Nanobody against a phenylacetic acid degradation protein: the interface, mutation by mutation

Target, a phenylacetic acid degradation protein from Gammaproteobacteria: MSEAEHRIWKILRGEEPLAQCSELLGMSVVEITPGGGRMIFKYQPTEAMTNPKGFVQGGFVTAMLDDVMAPALISTCEPETSIPTLEIKTSFIKGVQPGPVLAEAWIVQKARTVAFMAAELKSLEGELLASASATFRIITP
Starting nanobody: QVQLQESGGGLVQPGGSLRLSCAASGTTKRLLLLGWYRQAPGKERELVASIGLRGFIKYAESVEGRFTISRDNVKNTLYLQMNSLKPEDTAMYYCRDDVTESWGQGTQVTVSS

A model of the two together, with the target as the first chain:
């Protein structure tokens, strides 16, 4: 890499603090594809994120999926790029209980000004709990 | 059920080197994130280094530049090369599967003149 990298890489290597929302969700890095574009993070949803039936609320499930998709995309982008989420659609497959889960995200298609992302949330045993697709805007300085 | 077995600990003089190994067995699944941790007497267990399946690596500040973590995905084995050892590195060293939070039994490293 002969050019400057996006700040996300310092954060992922632990050289800078995580975003507060990632800390809230209990995020830790599990795997990063060299060069970016695909990532696996572990999350730790807590009892505070549950609905009255004891399952993690769908909004928090979606937050974990959005949280993993953003670094997967922005790691492939030029420094100073911002990537606001335009749309995210989540399918809730099985109830999510508090405790560790794995989220994997990857680029479906990256164009000049938009990107299409996908992600899956799974139990540590590999059971699919939720999936999402999303559209991100790509804004270069 | 993953089983982790450390080896390679021992007694070494300050400035010396050791290489720790951790063999994983009891599973056909690829282990996504593996780590070395250590615990000195009277202290809490702390992360030394971790490495992902595709080589994403983190080090504790206290060991960066002196220790090198690596893994052999064919043998399903994790390594820690420890150079320029200091008395402060004396501890029981543990291998961990950071995804499932499964621990090995530990191997003692003692750095003493």
């Amino acid at each position: 890499m002969s050019e400057a990298e996006h700040r996300i890489w310092k954060i992922l290597r632990g050289e800078e603090p995580l975003a507060q929302c990632s800390e809230l969700l209990g995020m830790s890095v599990v795997e990063i594809t060299p060069g970016g574009g695909r990532m696996i993070f572990k999350y730790q949803p807590t009892e505070a994120m549950t609905n009255p039936k004891g399952f993690v609320q769908g909004g928090f499930v979606t937050a974990m999926l959005d949280d993993v998709m953003a670094p997967a995309l922005i790691s492939t982008c030029e420094p100073e790029t911002s990537i606001p989420t335009l749309e995210i659609k989540t399918s809730f497959i099985k109830g999510v209980q508090p405790g560790p889960v794995l989220a994997e995200a990857w680029i479906v298609q990256k164009a000049r000004t938009v990107a299409f992302m996908a992600a899956e949330l799974k139990s540590l045993e590999g059971e699919l709990l939720a999936s999402a697709s999303a559209t991100f805007r790509i804004i270069t300085p | 059920q993953v089983q982790l077995q450390e080896s390679g600990g021992g007694l070494v003089q300050p400035g010396g080197s050791l290489r720790l190994s951790c063999a994983a067995s009891g599973t056909t699944k690829r282990l996504l994130l593996l780590g070395w941790y250590r615990q000195a007497p009277g202290k809490e267990r702390e992360l030394v280094a971790s490495i992902g399946l595709r080589g994403f690596i983190k080090y504790a500040e206290s060991v960066e530049g002196r220790f090198t973590i690596s893994r052999d995905n064919v043998k399903n084995t994790l390594y820690l090369q420890m150079n320029s050892l200091k008395p402060e590195d004396t501890a029981m060293y543990y291998c961990r599967d950071d995804v499932t939070e499964s621990w090995g039994q530990g191997t003692q490293v003692t750095v003493s003149s």

Numbering is sequential along each chain, not a standard antibody scheme. The structures and the binding changes below all came from computer modelling and not from the lab, so whether any of these designs really binds is unknown.

The site on the target mixes greasy and charged surface. W9, L12 and R13 sit on a helix, V29 to I32 run along a strand with R38, I40, K42 and L102 on strands nearby, and T33, P34 and L124 to G126 are in loops. In the starting model, the binder's CDR1 residues L32 and L33 packed against V30. In CDR2, R54 paired with E31 and F56 lay over L12, R13, V29 and I32. In CDR3, V99 packed on V30 and L102, while E101 formed a salt bridge with K42. Each variant below is compared with the parent, meaning the best design up to that point.

The first variant was L53R, in CDR2. The L53R variant's predicted affinity for the target increased. L53 had only grazed the target's E31, and R53 made similarly light contact. The likely gain was charge, since arginine puts a positive group near a negative one where leucine offered none. L53R became the parent.

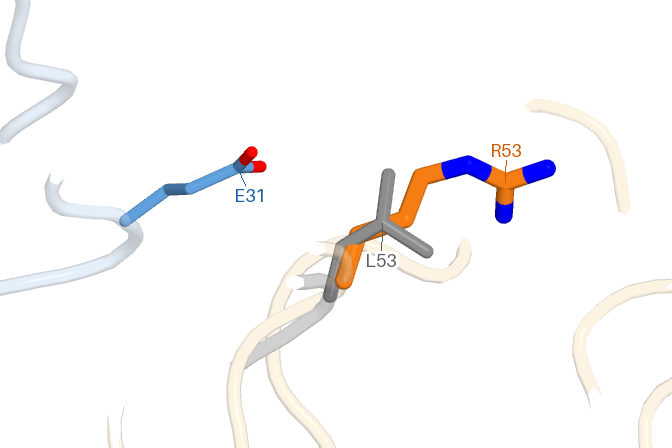
Close-up of L53R, with the old side chain gray, the new one orange and the target's E31 blue. In every panel, a dashed line is a polar contact in that particular model; only those that persist from model to model count as bonds in the text.

Next came K58I/D98N, one mutation in CDR2 and one in CDR3. Here is the call for K58I/D98N: predicted binding was up. K58 had lightly touched L12 and R13, and I58 packed on R13. D98 had held K42 through its backbone; N98 kept that bond, packed on V30, and added a side-chain hydrogen bond to the backbone of V29. R54 lost its salt bridge with E31 but stayed in contact with it. Replacing a lysine that sat beside the like-charged R13 may have helped, but the two mutations were not separated. Both were carried forward.

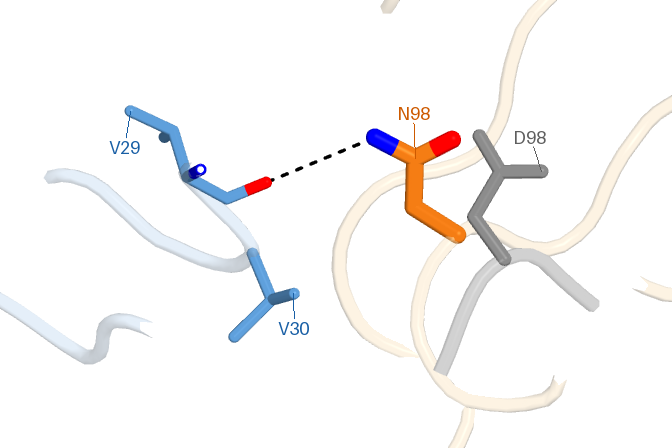
Close-up of D98N, with the target's V29 and V30.

The third variant changed four neighbors in CDR2: R53A/R54I/G55L/F56V. For this variant, the predicted binding affinity declined sharply. In the parent, R53 and R54 both made backbone hydrogen bonds to E31, R54 also contacted T33, and F56 packed on W9 and I32. The model could not place the new loop with any certainty, so its contacts can't be read. One plausible cost was swapping two arginines for uncharged side chains beside E31, though no single mutation can be blamed. The parent stayed.

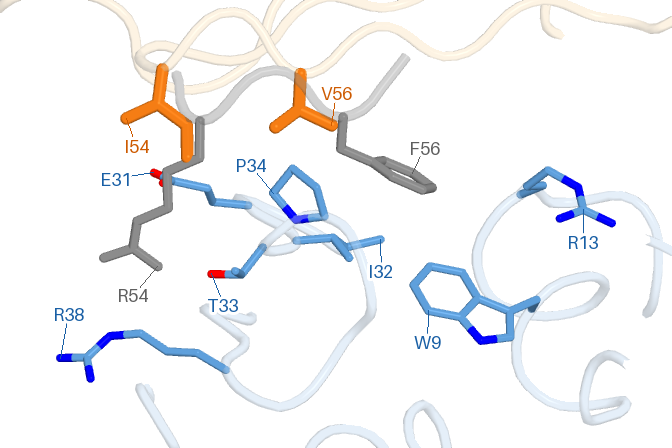
Close-up of R54I and F56V, with target residues including W9, E31, I32, T33 and R38.

R30Y/G52R/G55W/N98D spread its mutations over all three CDRs. The thing to know about R30Y/G52R/G55W/N98D is that it was predicted to weaken the interaction with the target by a large margin. R30 had lain loosely near L102, S123, L124 and G126, G52 near E31 and G55 near P34, while N98 held V29, V30 and K42. No reliable arrangement came out for the variant. Two glycines became large side chains, which may have crowded the loop, but the mutations were not tested apart. The parent was kept.

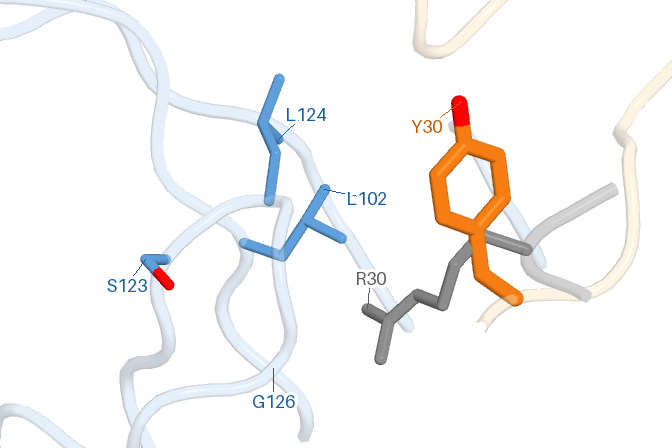
Close-up of R30Y, the variant laid onto the earlier design's pose, with the target's L102, S123, L124 and G126.

L33F was a single mutation in CDR1. The L33F variant's predicted affinity for the target decreased by a large margin. L33 had packed on V30 and shared a backbone-to-backbone hydrogen bond with it. F33 packed on both V29 and V30, but that bond disappeared, as did N98's bond to V29 and L32's contact with I40. The larger ring probably disturbed its neighbors more than its extra packing repaid. L33 stayed.

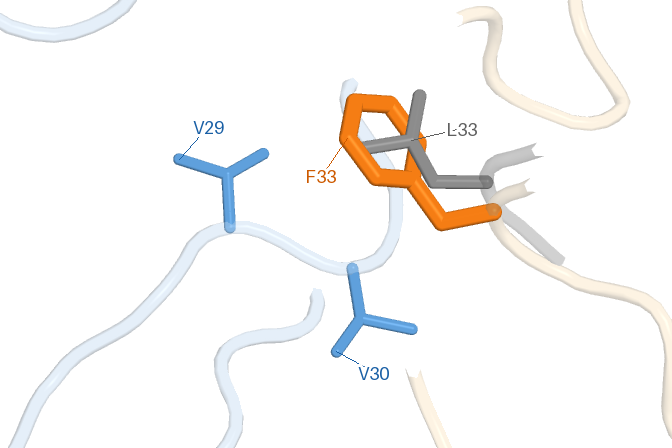
Close-up of L33F, with the target's V29 and V30.

R54D changed the middle of CDR2. Here is the call for R54D: predicted binding was far down. R54 had packed on E31 and T33 and hydrogen-bonded to both, despite sitting near the like-charged R38. D54 had no dependable position in the model. Aspartate is much shorter than arginine, so it may not have reached the same partners. The parent kept R54.

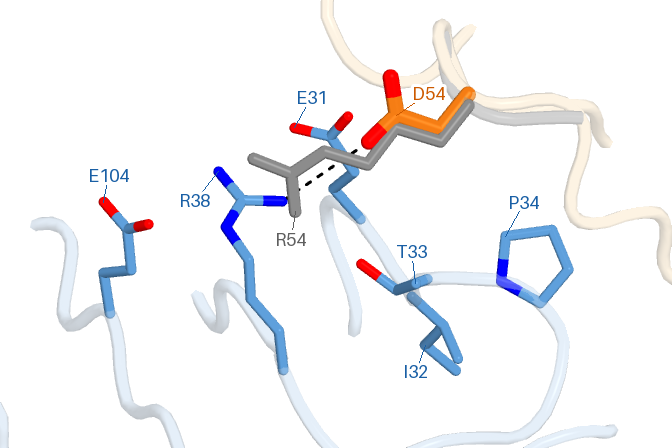
Close-up of R54D, with target residues including E31, T33 and R38.

E101Q was a small change in CDR3. For the E101Q variant, the predicted binding affinity declined steeply. E101 had formed a salt bridge with the target's K42. Glutamine is close to the same size but carries no charge, so it can't form that pair, which probably explains the loss. The model was also unsure where Q101 sat. E101 remained.

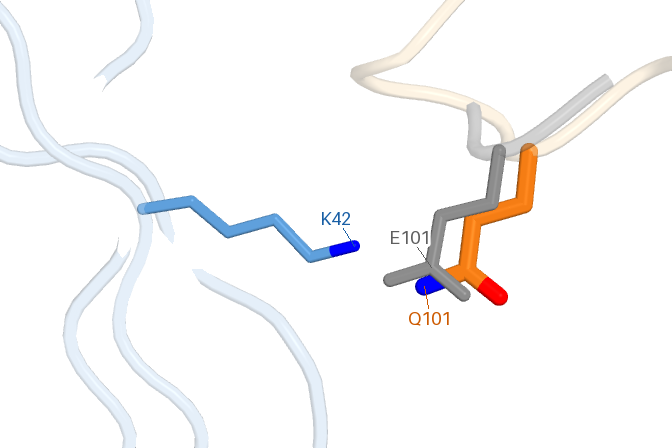
Close-up of E101Q, with the target's K42.

R30L/L32F/G52I/F56N touched CDR1 and CDR2 together. The thing to know about R30L/L32F/G52I/F56N is that it was predicted to weaken the interaction with the target severely. L32 had packed on V30 and I40, and F56 on W9 and I32; R30 and G52 had made only light contact. The variant's interface was too uncertain to interpret. Putting a polar asparagine where an aromatic ring had faced W9 is a likely contributor, but four mutations changed at once. None was kept.

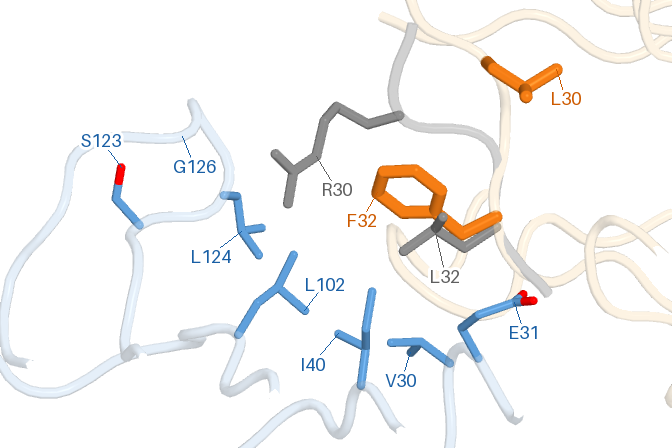
Close-up of L32F and R30L, the variant laid onto the earlier design's pose, with target residues including V30, I40, L102 and L124.

R53L put the starting design's leucine back into the current parent. The R53L variant's predicted affinity for the target decreased greatly. The backbone bond to E31 survived, since it doesn't depend on the side chain. Losing the positive charge near E31 is the likelier cause, in line with the earlier L53R result. Elsewhere, L33 lost its backbone bond with V30, and R54 its packing on T33. R53 stayed.

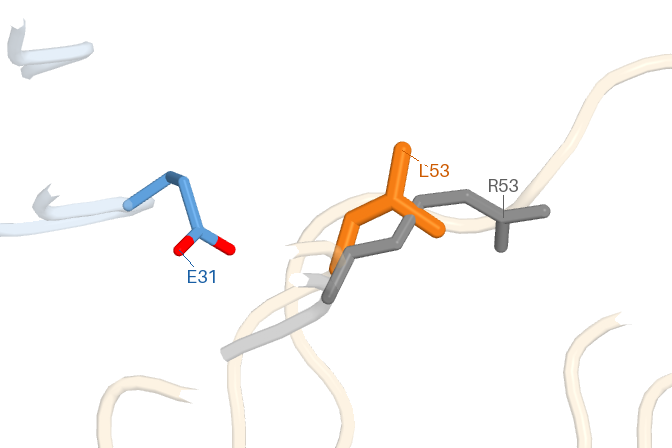
Close-up of R53L, with the target's E31.

R54K/F56K placed two lysines in CDR2. Here is the call for R54K/F56K: predicted binding was far down. R54 had contacted E31 and T33, and F56 had packed on W9 and I32. The model gave no trustworthy view of either lysine. Position 54 kept its positive charge, so the lost aromatic surface at 56 is a reasonable suspect, though the pair was never split. The parent was unchanged.

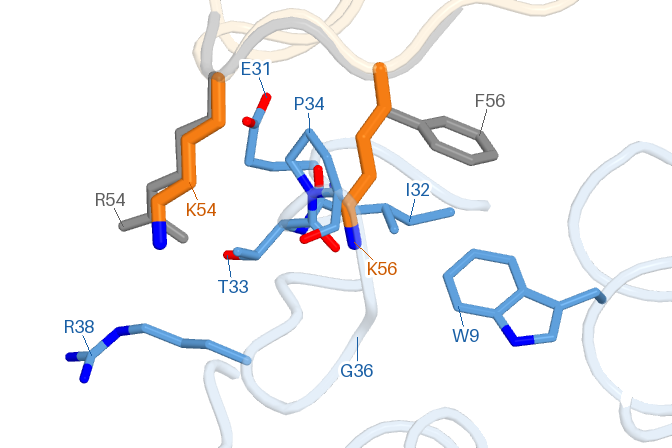
Close-up of R54K and F56K, the variant laid onto the earlier design's pose, with target residues including W9, E31, I32, T33 and R38.

R30S trimmed a CDR1 side chain at the edge of the site. For the R30S variant, the predicted binding affinity declined markedly. R30 had only brushed L102, S123, L124 and G126, and S30 held no lasting contact. Meanwhile R54 regained its salt bridge with E31, F56 packed on R13, and V99 packed on L102. Those contacts don't explain so large a drop. R30 was retained.

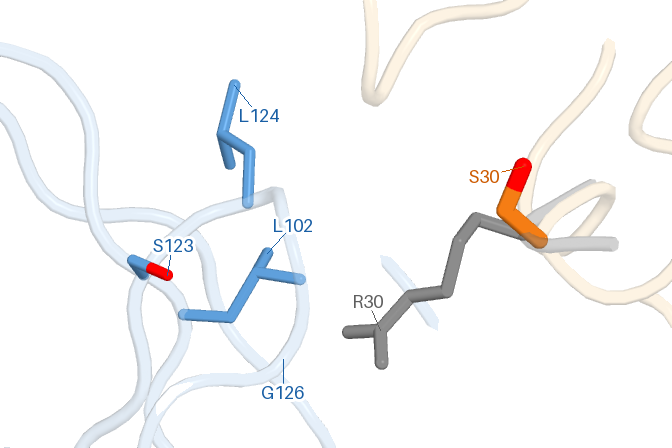
Close-up of R30S, with the target's L102, S123, L124 and G126.

G52Y put a large ring into CDR2. The thing to know about G52Y is that it was predicted to weaken the interaction with the target badly. G52 had sat lightly against E31, and Y52 could not be placed with confidence. Size is the simplest explanation, because tyrosine needs far more room than glycine. G52 stayed.

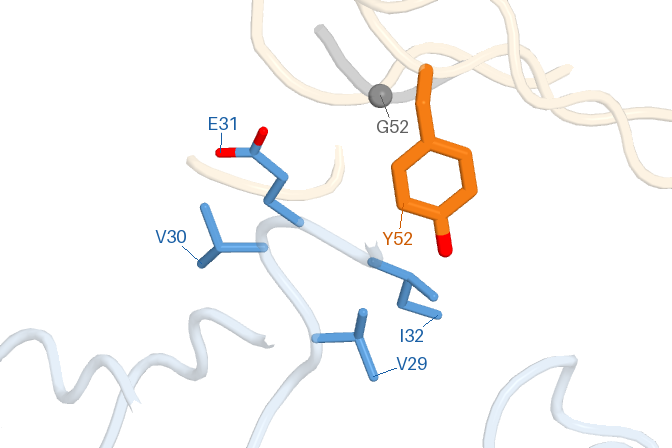
Close-up of G52Y, with the target's V29, V30, E31 and I32.

G52S/R54E/F56W/N98D combined three CDR2 mutations with a return to aspartate in CDR3. The G52S/R54E/F56W/N98D variant's predicted affinity for the target increased. S52 packed on E31 and hydrogen-bonded to it. E54 kept the bonds to E31 and T33 and gained a salt bridge with R38, at the price of sitting near the like-charged E31. W56 reached W9, L12, R13 and I32. D98 kept the backbone bond to K42 but lost N98's contacts with V29 and V30. The new charge pair and the larger aromatic surface may have outweighed that, but the credit can't be divided. All four mutations were carried forward.

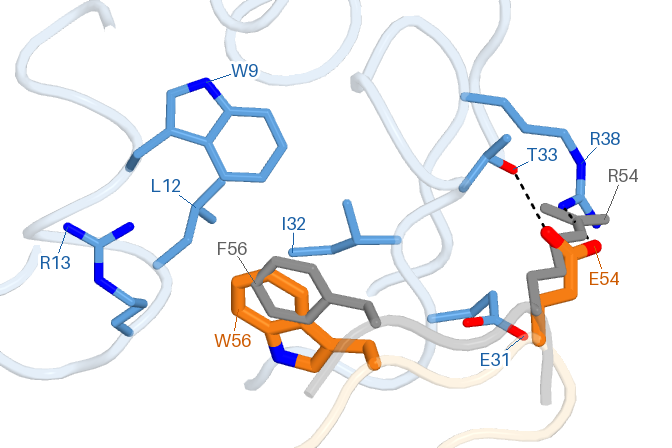
Close-up of R54E and F56W, with target residues including W9, R13, E31, T33 and R38.

E54F then tested position 54 alone. Here is the call for E54F: predicted binding was down, though less drastically than in the earlier losses. E54 had bonded to T33 and paired with R38. F54 kept the backbone bond to E31 and packed there, but lost both of the others. Phenylalanine can't form a salt bridge, which fits the drop. E54 stayed.

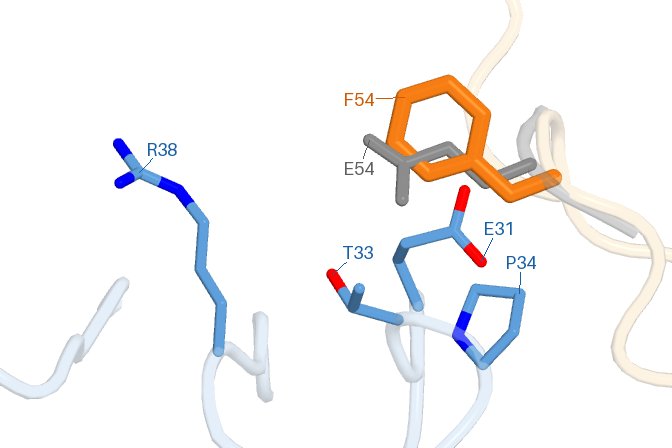
Close-up of E54F, with the target's E31, T33, P34 and R38.

D98N revisited CDR3, this time by itself. For the D98N variant, the predicted binding affinity improved. The backbone bond to K42 was the same before and after, and N98's earlier side-chain bond to V29 did not return. Around it, L33 regained its backbone bond with V30 and W56 packed on V29, while V99 lost L102 and L124. The contacts explain the gain only in part. N98 was carried forward.

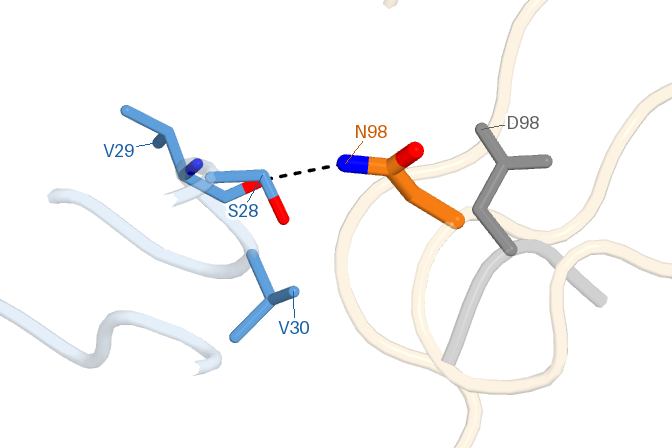
Close-up of D98N, with the target's S28, V29 and V30.

That last variant was the best overall, and it was predicted to bind far better than the starting design. It differed by G52S, L53R, R54E, F56W, K58I and D98N.

Final design: QVQLQESGGGLVQPGGSLRLSCAASGTTKRLLLLGWYRQAPGKERELVASISREGWIIYAESVEGRFTISRDNVKNTLYLQMNSLKPEDTAMYYCRDNVTESWGQGTQVTVSS

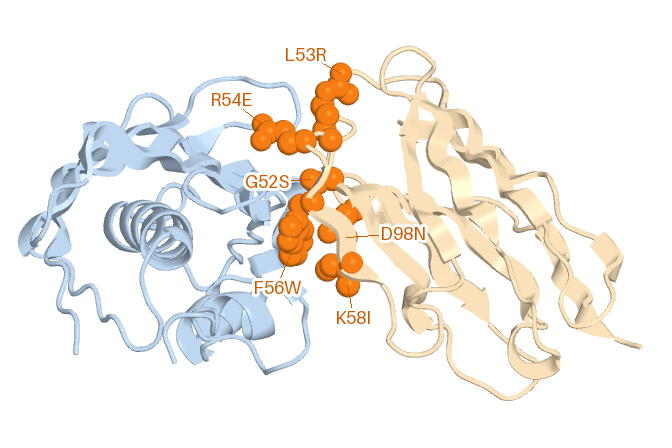
The whole final complex, target pale blue and binder pale orange, with the side chains that differ from the start as orange spheres.

As for what this target wants from a binder, the predictions favored a charged rim around a greasy middle. E101 should stay acidic to pair with K42; removing only its charge was costly. Position 53 favored arginine over leucine near E31, in both directions. At 54, glutamate could reach T33 and R38 and beat phenylalanine, while aspartate failed in the older arginine background. Position 56 seemed to want a broad aromatic, ideally tryptophan, against W9, L12, R13, V29 and I32, though it was only ever changed alongside other mutations. L33 suited V30 better than phenylalanine did. Position 52 seemed to need something small: tyrosine failed alone, and serine was accepted within a group. N98 beat aspartate when tested alone, and I58 looked suitable against R13 but was never isolated. R30 was worth keeping, for reasons the contacts don't show. The things to avoid were bulk at 52, lost charge at 53 or 101, and wholesale rewrites of CDR2.